Biochemist: The target is the competence protein ComEA-related protein from Thermus.

Target sequence: MRVEALGKVAPLPQAQTPVSLNEASLEELMALPGIGPVLARRIVEGRPYARVEDLLKVKGIGPATLERLRPYLRP

Starting nanobody, numbered sequentially: EVQLVESGGGLVQPGRSLTLSCAASGFTTSNTNMGWYRQAPGKQRELVAAIYKDGTNYADSVKGRFTISRDNAKNSIYLQMNSLRPEDTALYYCAAVLEDSSGRWYWGQGTQVTVSS

Here is the predicted structure of the unmutated complex.
């Protein structure tokens, strides 16, 4: 099967390339579990981040959400 | 329009101090998230220090040695670097994230810091 649509995310991105909190596009952030348009914009507005744990400063992201996201993220 | 101009880099001996400056134009630094990044040859660019409206943050490798600050009168931010080590050698960039868009980054040209005997 081939994925040719512009702007679409590959089906299984999780292990190869962590999503950067500081550099990812809104679309890349929205590919994360539980991250919709509102949270993605809040993540962008909180840049820069020194470490993944700093995501807790973002309204709407708590410890449980951080731990769920941690394997997919880098700063 | 938007410009960030770094200065203050140089060659220094281990254990010495430097202060980097970043003069901003085209926006007001007082409510803008800003930071210092560094990149050594062959390495990825890394955040060194960040300054927000209501706080600061530091990379673990520089905590306790480096201090970021802001001077509203000069529309500038600074990085005081104390107890410099050879591993601090890098090109240091001032960066800003303006809230008026999709989180677009603005970068300075960089200022070189070399820590060597």
């Amino acid at each position: 099967m081939r994925v040719e649509a512009l702007g679409k995310v590959a089906p299984l991105p999780q292990a190869q390339t962590p999503v950067s909190l500081n550099e990812a596009s809104l679309e890349e952030l929205m590919a994360l579990p539980g991250i919709g348009p509102v949270l993605a914009r809040r993540i962008v507005e909180g840049r820069p981040y020194a470490r993944v744990e700093d995501l807790l400063k973002v309204k709407g992201i708590g410890p449980a959400t951080l731990e769920r996201l941690r394997p997919y993220l880098r700063p | 329009e938007v410009q960030l101009v770094e200065s203050g880099g140089g060659l220094v001996q281990p254990g010495r101090s430097l202060t980097l400056s970043c003069a901003a134009s085209g926006f007001t630094t007082s409510n803008t998230n800003m930071g210092w990044y560094r990149q050594a040859p062959g390495k990825q660019r890394e955040l060194v220090a960040a300054i927000y409206k209501d706080g600061t943050n530091y990379a673990d490798s520089v905590k306790g040695r480096f201090t970021i600050s802001r001077d509203n009168a000069k529309n500038s931010i600074y990085l005081q670097m104390n107890s410099l080590r050879p591993e601090d050698t890098a090109l240091y960039y001032c960066a800003a994230v303006l809230e008026d868009s999709s989180g677009r980054w603005y970068w300075g040209q960089g200022t070189q810091v070399t820590v060597s005997s």

Structural biologist: All structures and outcomes here are computed predictions, not measurements, and real binding may differ.

Biochemist: What does Y52M/Y58P do in the nanobody's CDR2?

Structural biologist: Predicted affinity decreases, so the starting design stays. Binder Tyr52 hydrogen-bonds to target Lys57 and the Pro48 backbone, while the backbone of binder Tyr58 bonds to target Arg51. The variant cannot be placed reliably. Methionine lacks the hydroxyl and proline constrains the backbone, so either could be responsible.

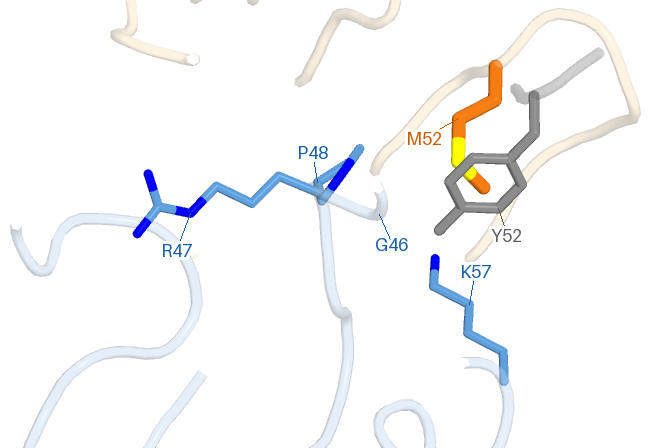
Y52M near target Pro48 and Lys57, with the old side chain gray, the new one orange and target residues blue. The close-ups each come from a single predicted structure, whose polar contacts are dashed; a bond that most other predictions lack is treated as absent in the text.

Biochemist: And A50R/Y52F?

Structural biologist: The modelled interface deteriorates sharply. Binder Ala50 normally rests against target Pro48, but this variant has no dependable binding position. Arginine may be too bulky there, and phenylalanine cannot make the hydrogen bonds of binder Tyr52.

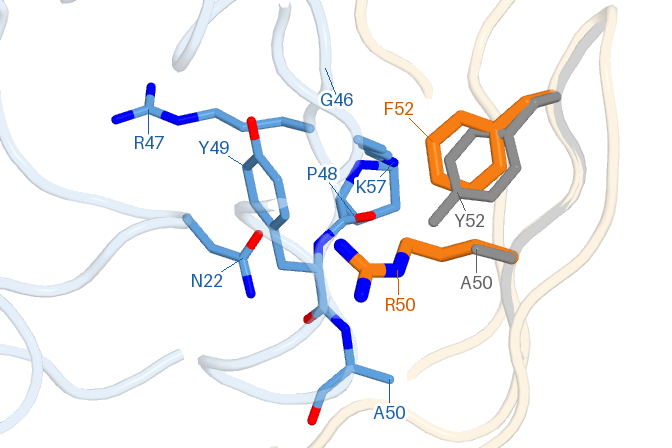
A50R/Y52F laid onto the earlier design's pose, near target Pro48, Tyr49 and Lys57.

Biochemist: What about E99L, in CDR3?

Structural biologist: Predicted affinity increases, making this the best design so far. Binder Glu99 has no lasting contact, whereas leucine lies against Glu45 in a target helix. The gain may come from that packing, from removing a negative charge near another, or both.

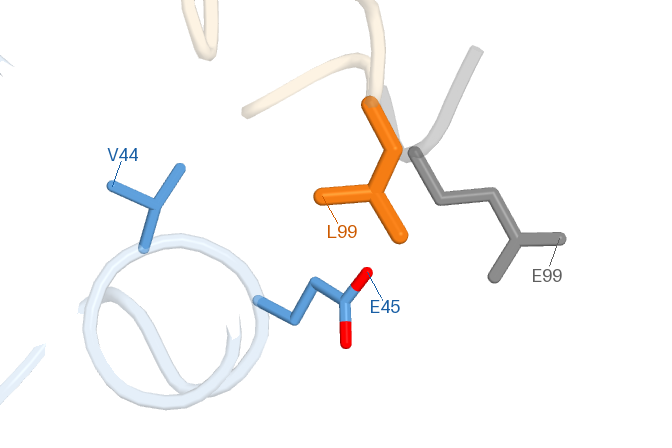
E99L beside target Val44 and Glu45.

Biochemist: With Leu99 in place, how does Y52Q/V97E fare?

Structural biologist: It is expected to reduce affinity greatly and is dropped. Binder Val97 packs against target Arg47 beforehand, and no reliable arrangement emerges afterward. Glutamate might seem a natural partner for arginine, but the accompanying loss of binder Tyr52 obscures its individual effect.

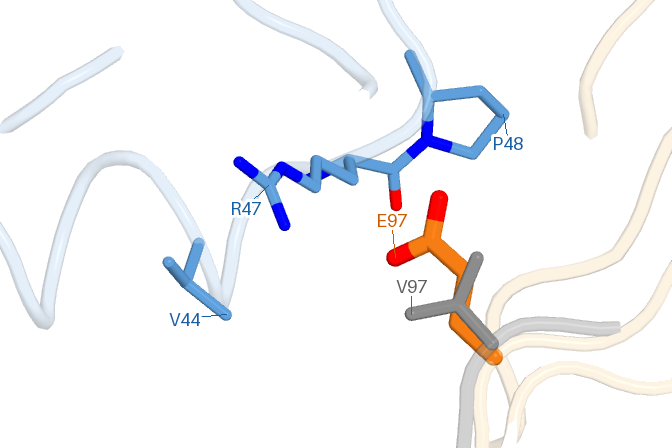
V97E laid onto the earlier design's pose, near target Val44, Arg47 and Pro48.

Biochemist: What happens with N33D/Y58R?

Structural biologist: Predicted affinity decreases steeply, and the binding position becomes uncertain. Binder Asn33, in CDR1, hydrogen-bonds to the backbone of target Glu45 and Arg47, and aspartate lacks its donor group. The new arginine could also be repelled by target Arg51, which binder Tyr58 contacts through its backbone.

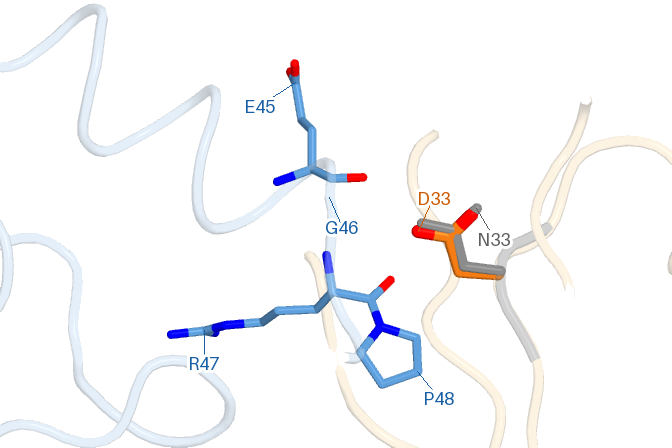
N33D laid onto the earlier design's pose, beside target Glu45 through Pro48.

Biochemist: How about N57K/G103Y?

Structural biologist: The modelled interface deteriorates, so the pair is not kept. Binder Gly103 only grazes the target, while tyrosine packs against target Val44 and Glu45 and hydrogen-bonds to Arg41. However, binder Asn57's hydrogen bonds to target Arg51 and Asp54 give way to lysine merely packing against Asp54, and binder Tyr58 loses its backbone bond. Those losses seem to outweigh the gains.

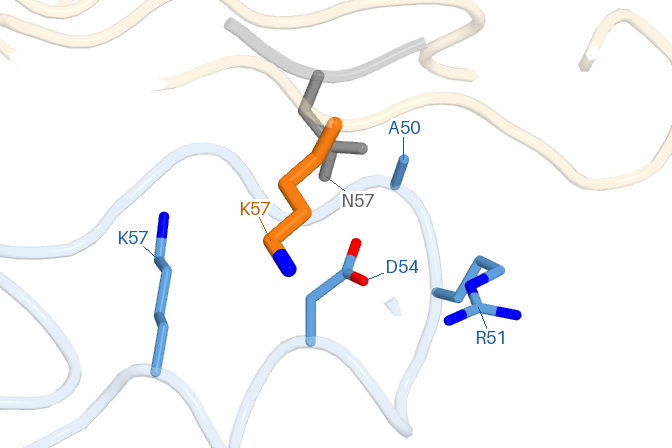
N57K near target Arg51, Asp54 and Lys57.

Biochemist: And L99R/G103Y?

Structural biologist: This is expected to enhance affinity and becomes the best design so far. Binder Tyr103 again covers target Val44 and Glu45. Binder Arg99 gives up leucine's contact with Glu45, and binder Asn33 and Val97 stop packing against target Arg47. The ring's broad surface plausibly compensates, though neither replacement is tested alone.

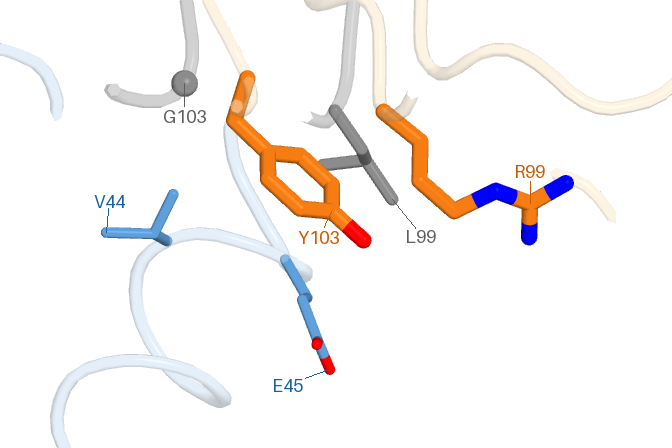
L99R/G103Y beside target Val44 and Glu45.

Biochemist: What does N33H do to that design?

Structural biologist: It causes a large decrease in predicted affinity. Histidine keeps the bond to target Arg47's backbone and touches Gly46, but loses the bond to Glu45. Binder Asn57 and Tyr58 also lose hydrogen bonds, although binder Tyr37 gains one to target Asn22. The larger ring may shift the nanobody's seating.

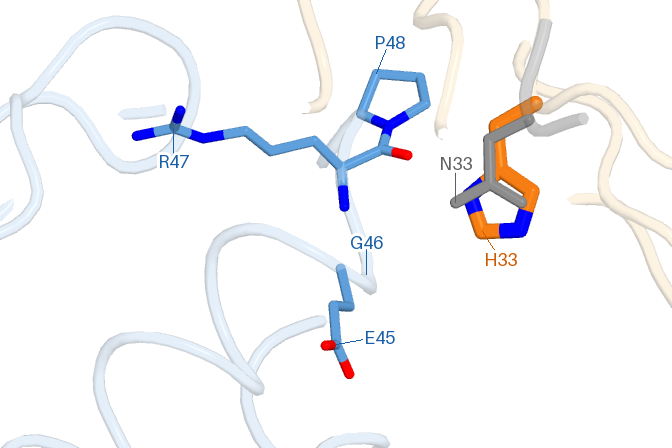
N33H beside target Glu45, Gly46 and Arg47.

Biochemist: What comes of K53R/W105T?

Structural biologist: The modelled interface improves, and both replacements carry forward. Neither side chain at binder position 53 holds a steady contact. Binder Trp105 bonds to target Asn22's backbone and packs against Asn22, Arg47 and Pro48, whereas threonine only brushes Asn22. Binder Val97 regains its packing against target Arg47, but the contacts do not readily explain the gain.

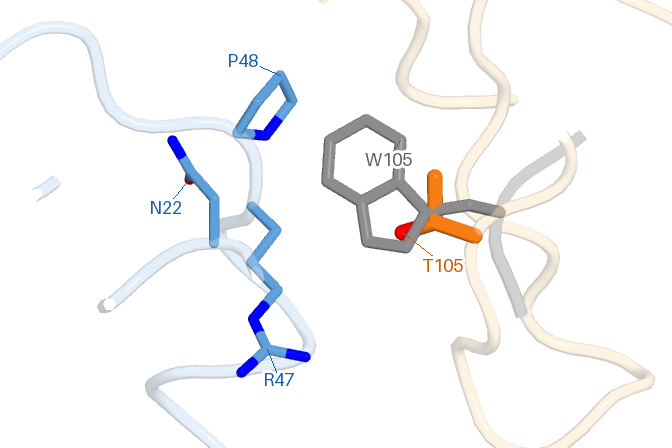
W105T near target Asn22, Arg47 and Pro48.

Biochemist: How does Y52H/T56I compare with the best design so far?

Structural biologist: Predicted affinity decreases. Histidine preserves tyrosine's packing and backbone hydrogen bond at target Pro48, and binder position 56 has no stable contact either way. Yet binder Ala50 leaves Pro48, and binder Asn57 touches target Asp54 without hydrogen-bonding. The smaller ring may keep its own contacts at its neighbours' expense.

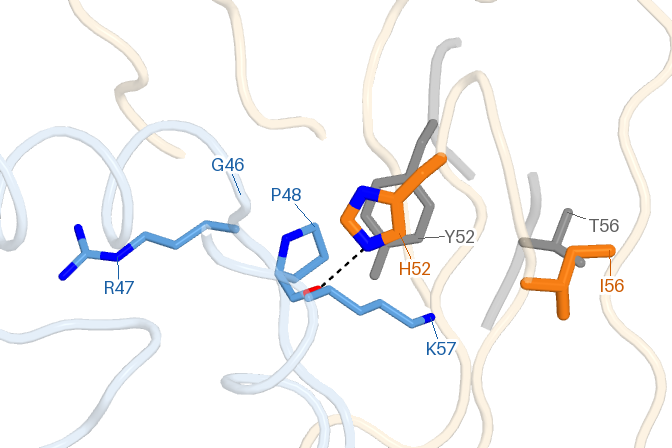
Y52H/T56I with target Gly46, Arg47, Pro48 and Lys57.

Biochemist: And N31T/Y52N?

Structural biologist: Here the modelled interface deteriorates severely. Binder position 31 has no steady contact before or after. Binder Asn52 loses tyrosine's hold on target Pro48, only skimming Gly46 and Lys57, and binder Asn57 loses its bond to target Asp54. Asparagine is probably too short to stand in for tyrosine.

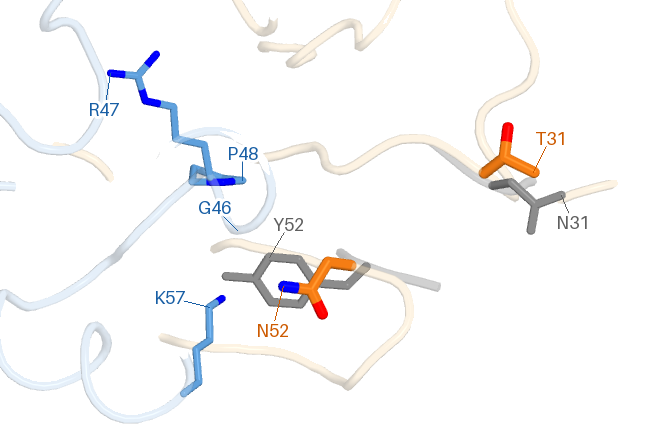
N31T/Y52N with target Gly46, Pro48 and Lys57.

Biochemist: What is the effect of V97F/T105S?

Structural biologist: The pair is expected to reduce affinity substantially. Binder Phe97 reaches target Pro48 as well as Arg47, while binder Ser105 loses threonine's faint contact with target Asn22. Binder Arg99 gains packing and Tyr103 a hydrogen bond, both with target Glu45. These added contacts leave the result unexplained, though crowding by phenylalanine is possible.

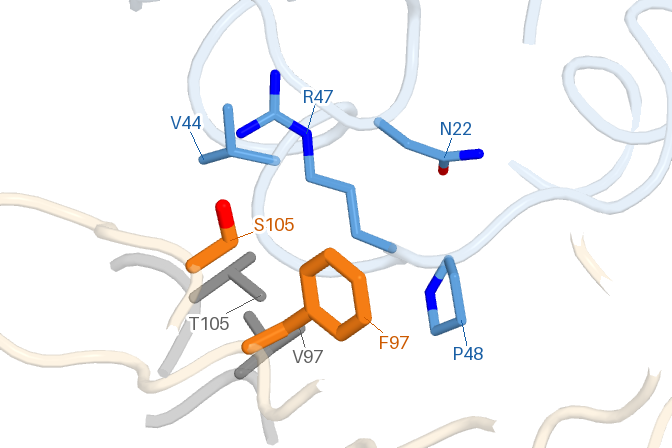
V97F/T105S near target Asn22, Arg47 and Pro48.

Biochemist: What about T29F/N57K?

Structural biologist: Predicted affinity decreases. Binder position 29 makes no lasting contact in either form. Binder Lys57 again substitutes packing for a hydrogen bond to target Asp54, while binder Tyr52 gains packing against target Lys57. Both variants containing N57K suggest that an opposite charge does not replace a well-placed amide.

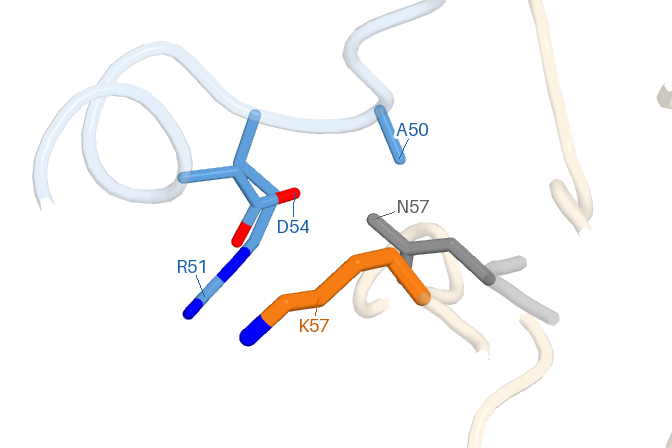
N57K near target Ala50, Arg51 and Asp54.

Biochemist: How does Y52T/V97I turn out?

Structural biologist: The modelled interface deteriorates markedly. Binder Ile97 adds contact with target Pro48, and binder Asn33 with target Arg47. But binder Thr52 scarcely reaches the loop that tyrosine holds, and binder Asn57's bond to target Asp54 lapses into packing. Losing tyrosine is the likelier cause, although isoleucine could contribute.

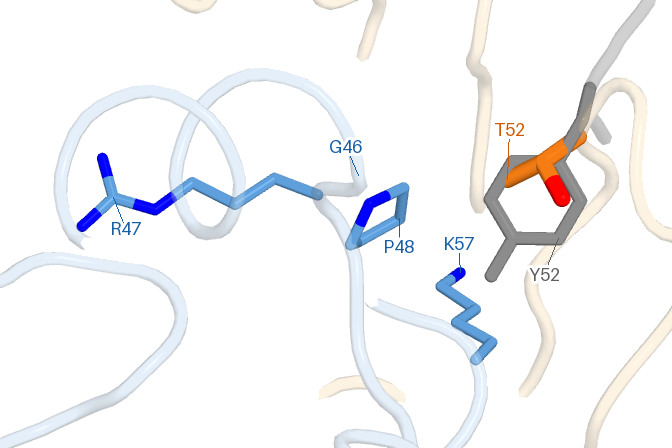
Y52T near target Gly46, Arg47, Pro48 and Lys57.

Biochemist: And Y58H alone?

Structural biologist: It is expected to reduce affinity. Tyrosine lightly touches target Ala50, and histidine lightly touches target Arg51. Such marginal contacts offer no clear reason.

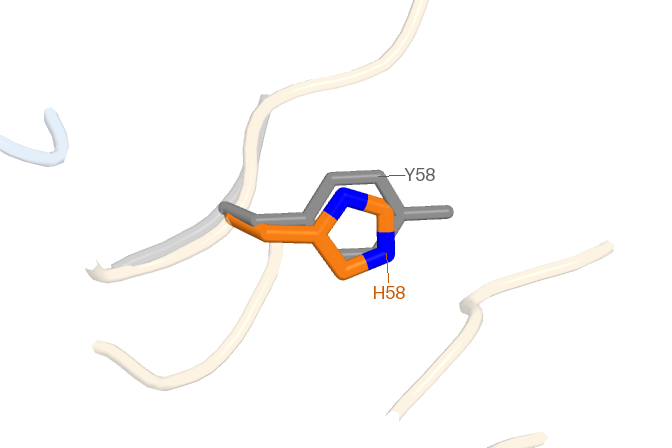
Y58H in the nanobody, with no target residue close enough to be drawn.

Biochemist: What does T105V do?

Structural biologist: Predicted affinity decreases sharply. Valine packs against target Asn22, which threonine only brushes. Binder Tyr37 gains a hydrogen bond to that residue, and binder Tyr103's backbone gains one to target Arg47. The contacts do not account for the loss.

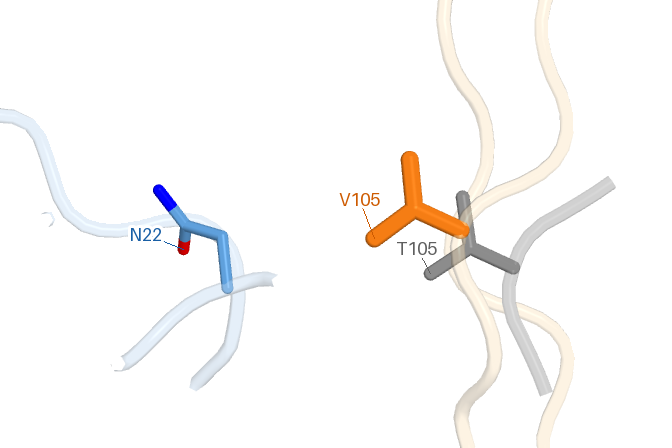
T105V beside target Asn22.

Biochemist: Which design is best overall?

Structural biologist: The one carrying K53R/E99R/G103Y/W105T. Its modelled interface improves greatly over the start and is predicted with confidence.

Its sequence: EVQLVESGGGLVQPGRSLTLSCAASGFTTSNTNMGWYRQAPGKQRELVAAIYRDGTNYADSVKGRFTISRDNAKNSIYLQMNSLRPEDTALYYCAAVLRDSSYRTYWGQGTQVTVSS

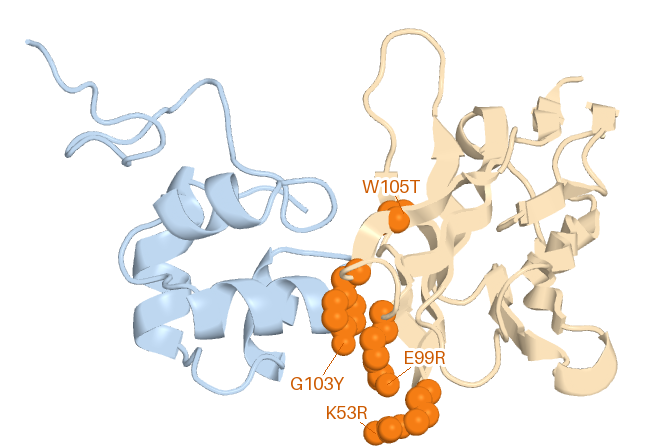
The whole final complex, with the target pale blue, the binder pale orange and side chains that differ from the start as orange spheres.

Biochemist: What does this target want from a binder?

Structural biologist: The predictions favor hydrogen bonds to its backbone from Glu45 to Pro48, supplied by the amide of binder Asn33 and the long, polar aromatic side chain of Tyr52. Binder Leu47 and Ala50 provide nonpolar packing around target Pro48, and compact binder Val97 meets target Arg47.

Around that centre, binder Asn57 hydrogen-bonds to target Asp54, binder Asp60 forms a salt bridge with target Arg51, and binder Gln44 touches target Arg74. Tyrosine at binder position 103 appears to suit the target helix at Val44 and Glu45. The predictions also prefer binder Tyr58 to histidine and Thr105 to valine, for unclear reasons.

They disfavor variants that replace binder Asn33 or Tyr52, put lysine at 57, or enlarge 50 or 97, though most of that evidence comes from paired replacements. Extra contacts alone do not ensure higher predicted affinity, particularly when existing hydrogen bonds are lost.